# Fitting a nanobody to a DUF4157 domain

How does a binder grip a surface where acids, arginines and greasy side chains lie close together? Burying a charge costs it its water, and a group that suits one neighbour may repel the next. That is the problem posed by our target, a DUF4157 domain-containing protein from Burkholderiaceae. Every structure and binding effect here is a model's prediction, not an experimental finding.

The target: MKIRIHSIWRVVPVPVIVVRRLPGRVVGISLGPLVLVRHGYHDDWPTLVHELEHCKQFWRGGAVIHLVRYLADPKYRLRTEIEAYRAELAACPPAERKGRLYDSADALAFGYGLGVDARACRRLLRVPG

The starting nanobody, our first baseline: QVQLVESGGGLVQAGGSLRLSCAASGFTFSGYRMWWYRQAPGKEREWVAAINGSGSSTWYADSVKGRFTISRDNAKNTVYLQMNSLKPEDTAVYYCNVAIRSAGGPREAYWGQGTQVTVSA

Structure prediction before any mutation:
């Protein structure tokens, strides 16, 4: 087990704990103020940025209060995932961004379960420019 | 469905070369980093090489630096591993891998079936 420190807002430390195993096929997850990443995947910057955005949300949303809202309120959960995907896409090199945008929008549309149009999700995730 | 299919393995003498291929489908290939891993009998799966979505950056384990080259062809949805100066300790099943989020879930690893590489002394 290795621990790496990343910063959010340039000053707040986030422990990124590199582990040998996670449940099932999971390779990365945020747990409130910290991130768990399976060894071998810890240097994939855009996907780490996604988890770091969840860490920002933890502190902005009142810590435990944020976690409860995330689990209990589907609208809050969707909003926080949109933010995390937007951060991930902004951290992507331009050559990777379009393909990842399409896949991320599909994941949101399918994961939301309400027949939301993938085109609408692409608009929600699109970065100006 | 994410699918990864490795090929190109075989038996080769020490000092020889092989080129592995991994055909990918079910996701937007150019958007994702790809990895090669290997697993020798009785050992844990170990990382070998990685390449970013565009192919502009590559990374290697110390044990293969200078001998192995990872590349990709985004028009063919294929990632490659050129293995030169092979040693008996390179004997393993080689897997390609991608890690993706789907359906609002966590990032998960997807693996191919693997291709056997055997290097004889």
């Amino acid at each position: 087990m290795k621990i790496r420190i990343h910063s959010i807002w340039r000053v707040v430390p986030v422990p990124v704990i590199v582990v040998r195993r996670l449940p099932g096929r999971v390779v990365g997850i945020s747990l409130g103020p910290l991130v768990l990443v399976r060894h071998g995947y810890h240097d994939d910057w855009p996907t780490l940025v996604h988890e770091l955005e969840h860490c920002k949300q933890f502190w902005r949303g009142g810590a435990v209060i944020h976690l409860v809202r995330y689990l209990a309120d589907p609208k809050y959960r969707l909003r926080t995932e949109i933010e995390a995907y937007r951060a991930e896409l902004a951290a992507c090199p331009p050559a990777e961004r379009k393909g990842r945008l399409y896949d991320s929008a599909d994941a949101l549309a399918f994961g939301y379960g309400l027949g939301v149009d993938a085109r609408a999700c692409r608009r929600l995730l699109r970065v100006p420019g | 469905q994410v699918q990864l299919v490795e090929s190109g393995g075989g038996l080769v003498q020490a000092g020889g070369s092989l080129r592995l291929s991994c055909a990918a489908s079910g996701f937007t290939f150019s958007g994702y980093r790809m990895w090669w891993y290997r697993q020798a009998p009785g050992k844990e799966r170990e990382w070998v090489a990685a390449i970013n979505g565009s192919g502009s950056s590559t990374w290697y384990a110390d044990s293969v630096k200078g001998r192995f080259t990872i590349s990709r062809d985004n028009a063919k949805n294929t990632v490659y591993l050129q293995m030169n100066s092979l040693k008996p300790e390179d004997t393993a099943v080689y897997y390609c891998n991608v890690a993706i989020r789907s359906a609002g879930g966590p990032r998960e690893a997807y693996w191919g079936q693997g291709t056997q590489v055997t290097v004889s002394a």

Numbering runs sequentially along each chain and follows no antibody scheme. All substitutions are in the binder.

## CDR3 and its neighbouring loops

May I ask whether G to W at position 31, with R to V at position 107, is bad news for binding? Yes, the prediction is very bad news. In the baseline, binder G31 hydrogen-bonds through its backbone to target R100, while binder R107 pairs with target D44. The mutant cannot be placed reliably, so we cannot say which substitution does the harm.

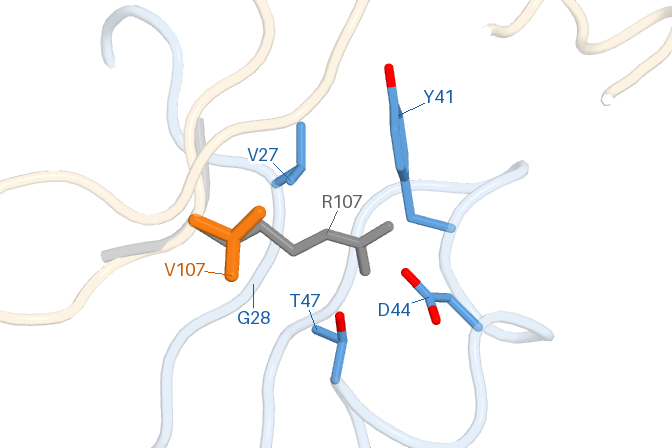
R to V at position 107, old side chain gray and new orange, with target V27, Y41, D44 and T47 in blue. Each close-up shows one of several predicted models, with close polar atoms joined by dashes; the text counts only contacts that most of the models share.

Does R to V at position 107 alone retain less affinity than the baseline? No, it is predicted to retain about the same, and the baseline stays. Valine gives up the salt bridge to target D44 but adds a backbone hydrogen bond to target G28, perhaps a fair trade. That implicates the tryptophan in the previous mutant, at least in that background.

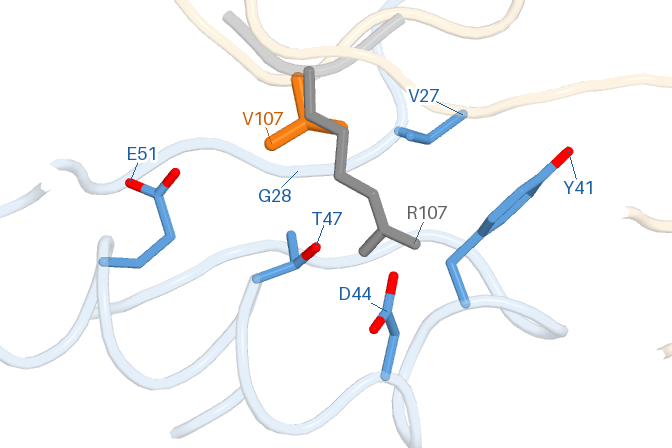
R to V at position 107, beside target V27, G28, D44 and T47.

Do G to S at position 53 and P to L at position 106 make a better binder? No, the model finds little difference, and neither is kept. Serine rests against target E96, and leucine touches target V26 as proline does. Binder Y32 gains contact with target G99 while binder T28 loses its hold, changes that may cancel.

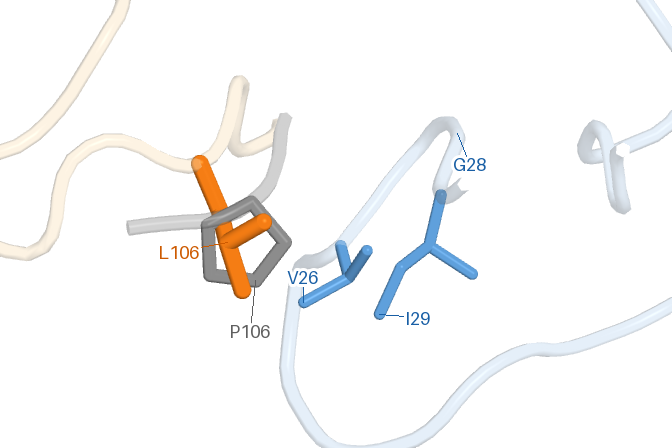
P to L at position 106, near target V26, G28 and I29.

Is R to L at position 101 bad news? Yes, predicted binding weakens. Arginine forms salt bridges with target E51 and E88. Leucine still lies against target Y85 but offers those acids nothing, which probably explains the loss.

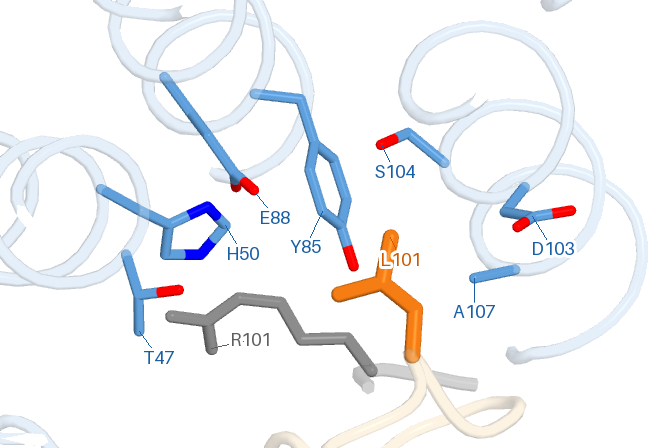
R to L at position 101, among target H50, Y85, E88 and S104.

## The rim of the site

Does the mutant with S to E at position 30 and Y to G at position 110 retain less affinity? Yes, less is predicted. Both original residues only graze the target, and with no dependable structure for the mutant, contacts cannot tell us why.

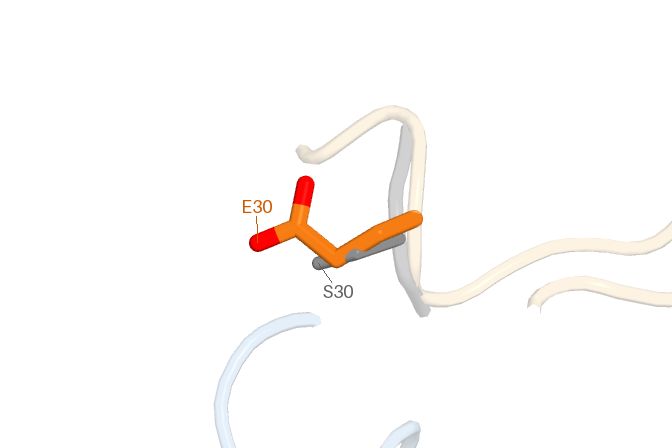
S to E at position 30, with no target residue close enough to draw.

Do G to S at position 53 and G to N at position 104 improve the binder? Yes, in the model they do, and this becomes the baseline. Serine keeps the backbone hydrogen bond to target E96 and adds packing there, while asparagine finds no steady partner. Elsewhere, binder R33 gains a salt bridge to target D44, and binder Y32 replaces T28 against target G99. This mutant alone cannot divide the credit.

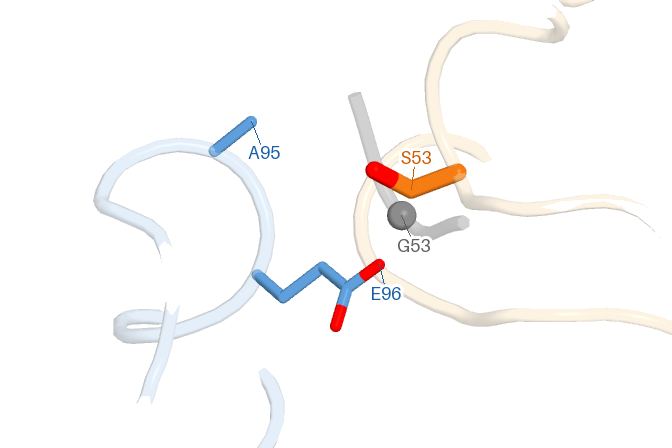
G to S at position 53, beside target A95 and E96.

## Around the target's V26 and Y41

What about W to F at position 35 with P to D at position 106: is that bad news? Yes, computed binding falls sharply, and no trustworthy complex emerges. Phenylalanine lacks the ring NH that tryptophan can offer the backbone of target G40, and aspartate would put a charge against greasy target V26. Either could be responsible.

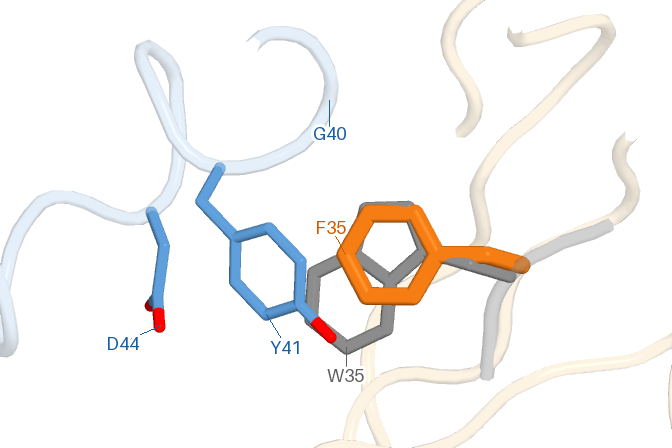
W to F at position 35, near target G40, Y41 and D44.

Does R to V at position 107 retain less affinity on our present baseline? Yes, far less is predicted. Here the arginine bridges to target E88 and D103, and valine's backbone bonds to target V27 and G28 apparently cannot compensate. Notice how a once neutral substitution becomes costly when its surroundings change.

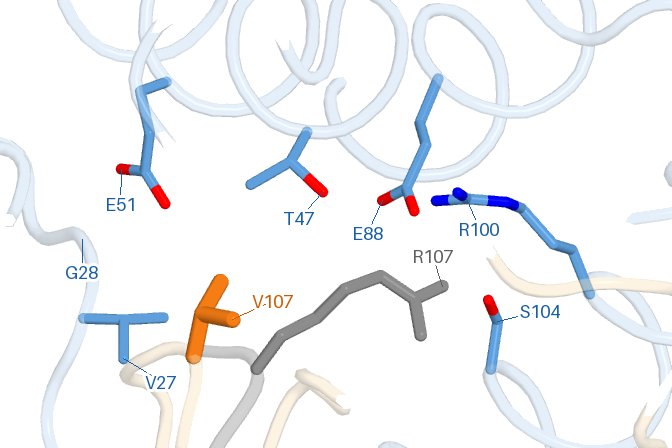
R to V at position 107, with target V27, G28, E88 and R100.

Does P to I at position 106 make a better binder? No, a worse one in the model. Isoleucine still touches target V26, but the salt bridge from binder R33 to target D44 disappears. Perhaps a side chain branched so near the backbone shifts how the binder sits.

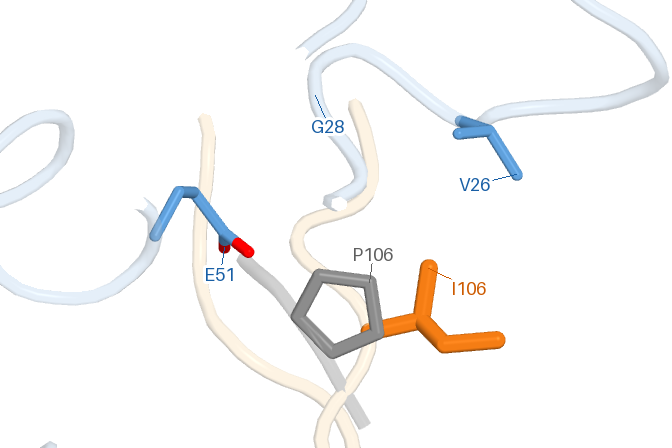
P to I at position 106, near target V26, G28 and E51.

Is P to L at position 106 bad news? No, the prediction is good news, and leucine joins the baseline. Contact with target V26 persists, and binder R107 gains packing against target V27. Leucine branches farther out than isoleucine and may fit more easily. This mutant differs from the earlier neutral serine and leucine pair only by binder N104, so that asparagine seems to help, though its contacts do not show how.

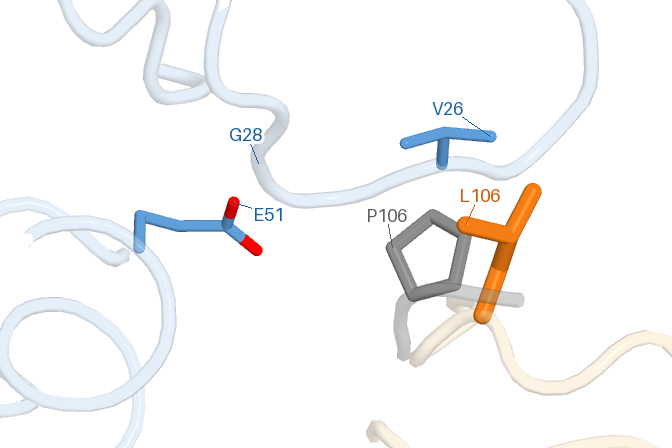
P to L at position 106, near target V26, G28 and E51.

## CDR1, CDR2 and the facing helix

Do R to Y at position 33 and S to E at position 102 leave less affinity? Yes, the computed drop is large, with no reliable placement. Tyrosine cannot reproduce arginine's salt bridges to target D44 and E96, and glutamate brings negative charge to a site rich in acids. Both are plausible causes.

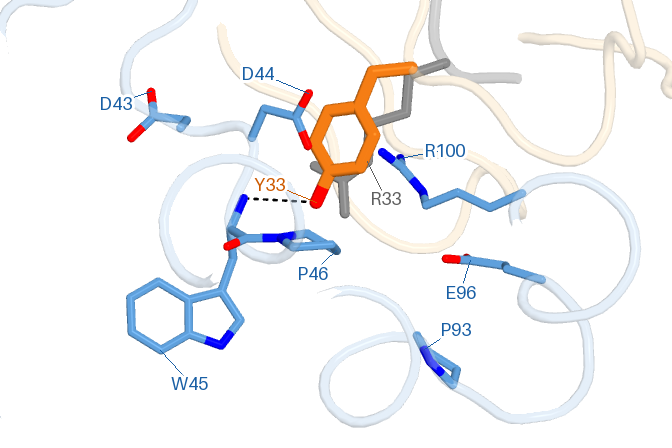
R to Y at position 33, among target D44, E96 and R100.

Do S to L at position 53 and E to D at position 108 make a better binder? No, a far worse one is predicted, and its arrangement is uncertain. Leucine may crowd target E96, or the shorter aspartate may miss glutamate's salt bridge to target R25.

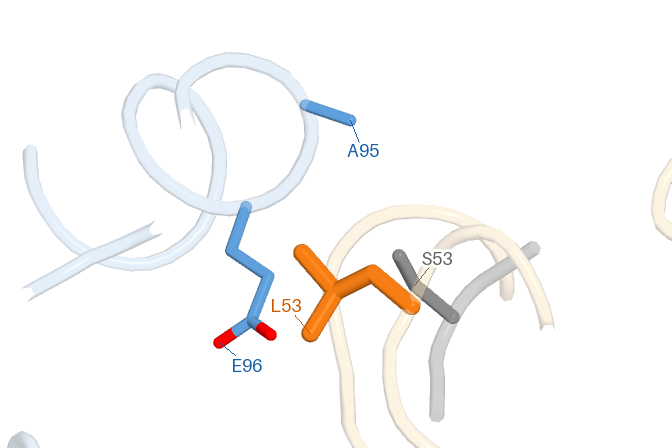
S to L at position 53, beside target A95 and E96.

Is Y to N at position 32, with A to Y at position 99, bad news? Yes, very bad in the model, which settles on no convincing complex. Binder Y32 hydrogen-bonds to target G99 and D103, a reach asparagine may lack. Binder A99 sits against target Y41, where another ring may not fit.

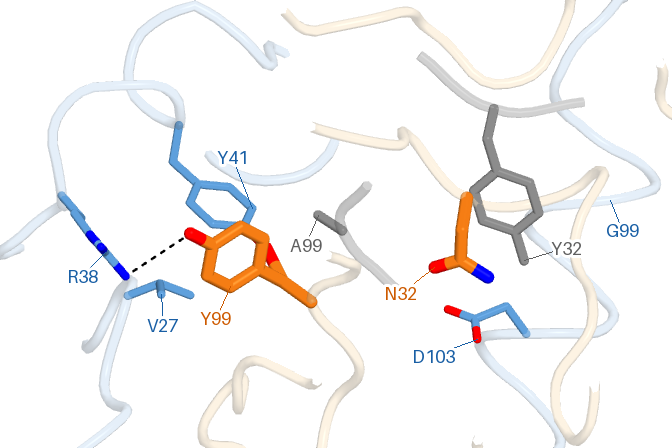
A to Y at position 99 and Y to N at position 32, with target V27, Y41, G99 and D103.

Does S to G at position 53 retain less affinity? Yes, much less is predicted. The backbone bond to target E96 survives, but the packing there goes, as does binder R33's salt bridge to target D44. This reversal isolates the serine, which appears to support contacts beyond its own.

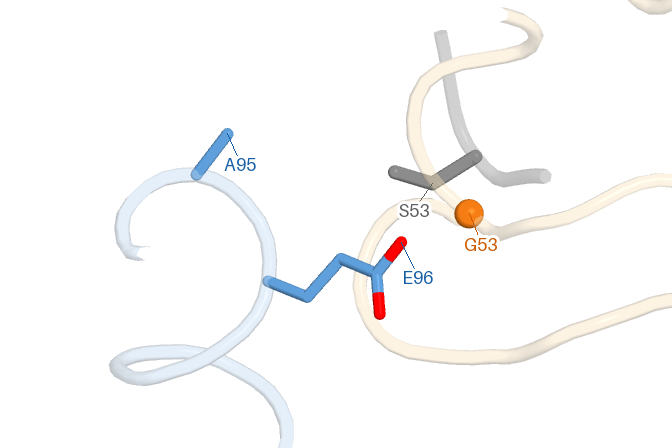
S to G at position 53, beside target A95 and E96.

Does G to W at position 31 make a better binder? Yes, the model says so, and the baseline takes it up. Where glycine hardly reaches the helix, tryptophan lies against target G99, Y102 and D103, probably burying more surface. Binder R107 also regains its bonds to target D44 and T47. Compare our first mutant: the value of this ring evidently depends on the rest of the binder.

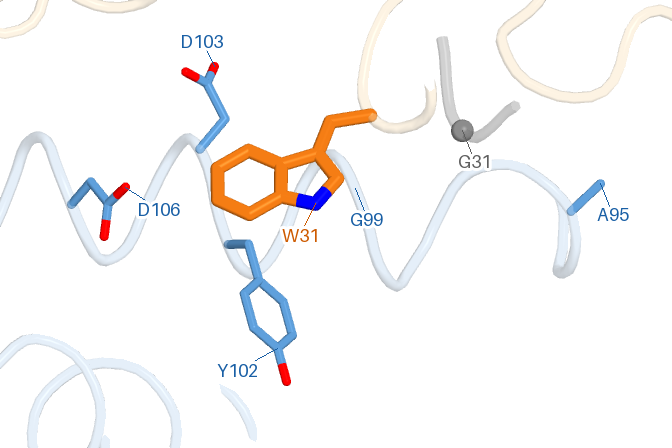
G to W at position 31, with target G99, Y102 and D103.

## CDR3 beside the target's D44 and T47

Is R to S at position 107 bad news? Yes, predicted binding suffers badly. Serine keeps the backbone bond to target V27 but loses the salt bridge to target D44 and the hydrogen bond to target T47. Backbone pairing alone seems insufficient.

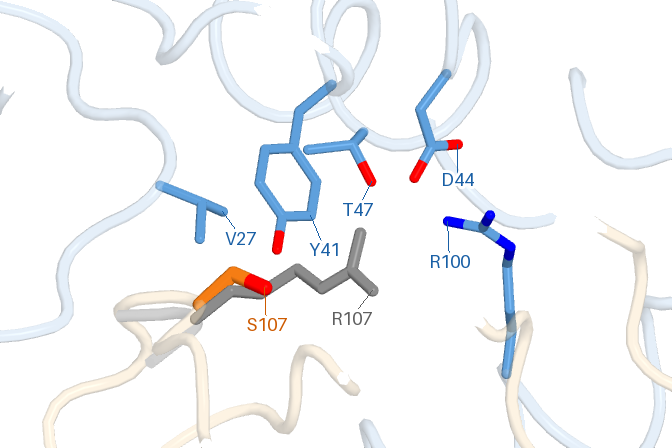
R to S at position 107, near target V27, D44 and T47.

Do S to L at position 54 and R to V at position 107 leave less affinity? Yes, far less in the model. Leucine meets target A95 and valine meets target V27, but target D44 loses its salt bridges to both binder R33 and R107. Losing the arginine is the likelier cause, although the leucine is never tested alone.

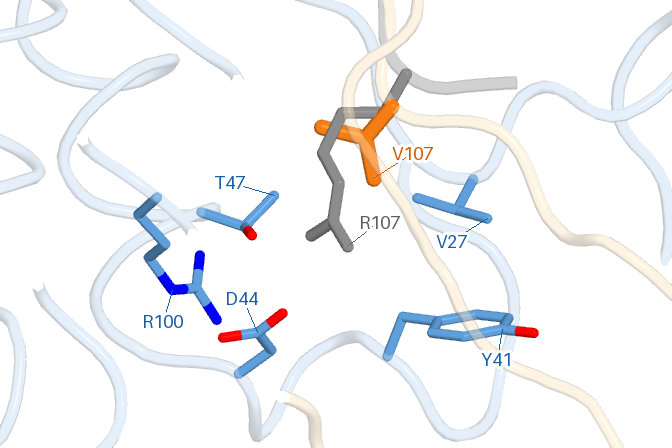
R to V at position 107, near target V27, D44 and T47.

## The whole interface

The best design carries G to W at position 31, G to S at position 53, G to N at position 104 and P to L at position 106. It is predicted to bind far better than the start, with a confidently modelled interface.

Its sequence: QVQLVESGGGLVQAGGSLRLSCAASGFTFSWYRMWWYRQAPGKEREWVAAINSSGSSTWYADSVKGRFTISRDNAKNTVYLQMNSLKPEDTAVYYCNVAIRSANGLREAYWGQGTQVTVSA

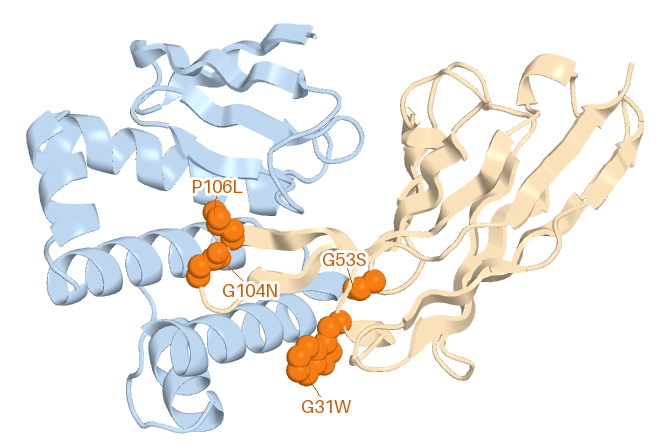
The final complex, target pale blue and binder pale orange, with side chains that differ from the start as orange spheres.

So what does this target want? The predictions favor binder arginines facing its acids: R33 at target D44 and E96, R101 at target E88, and R107 at target D44. They favor the binder's aromatic W31 and Y32 against the helix, its W35 and small A99 around target Y41, and CDR3 backbone pairing with target R25 and V27. On the binder's rim, they prefer serine to glycine at 53 and, with N104 present, leucine to proline or isoleucine at 106.

They argue against removing those arginines and, less certainly because the substitutions come in pairs, against adding acids or putting bulk at binder positions 53 and 99. Each preference belongs to its background, so a substitution is worth asking about again whenever the baseline changes.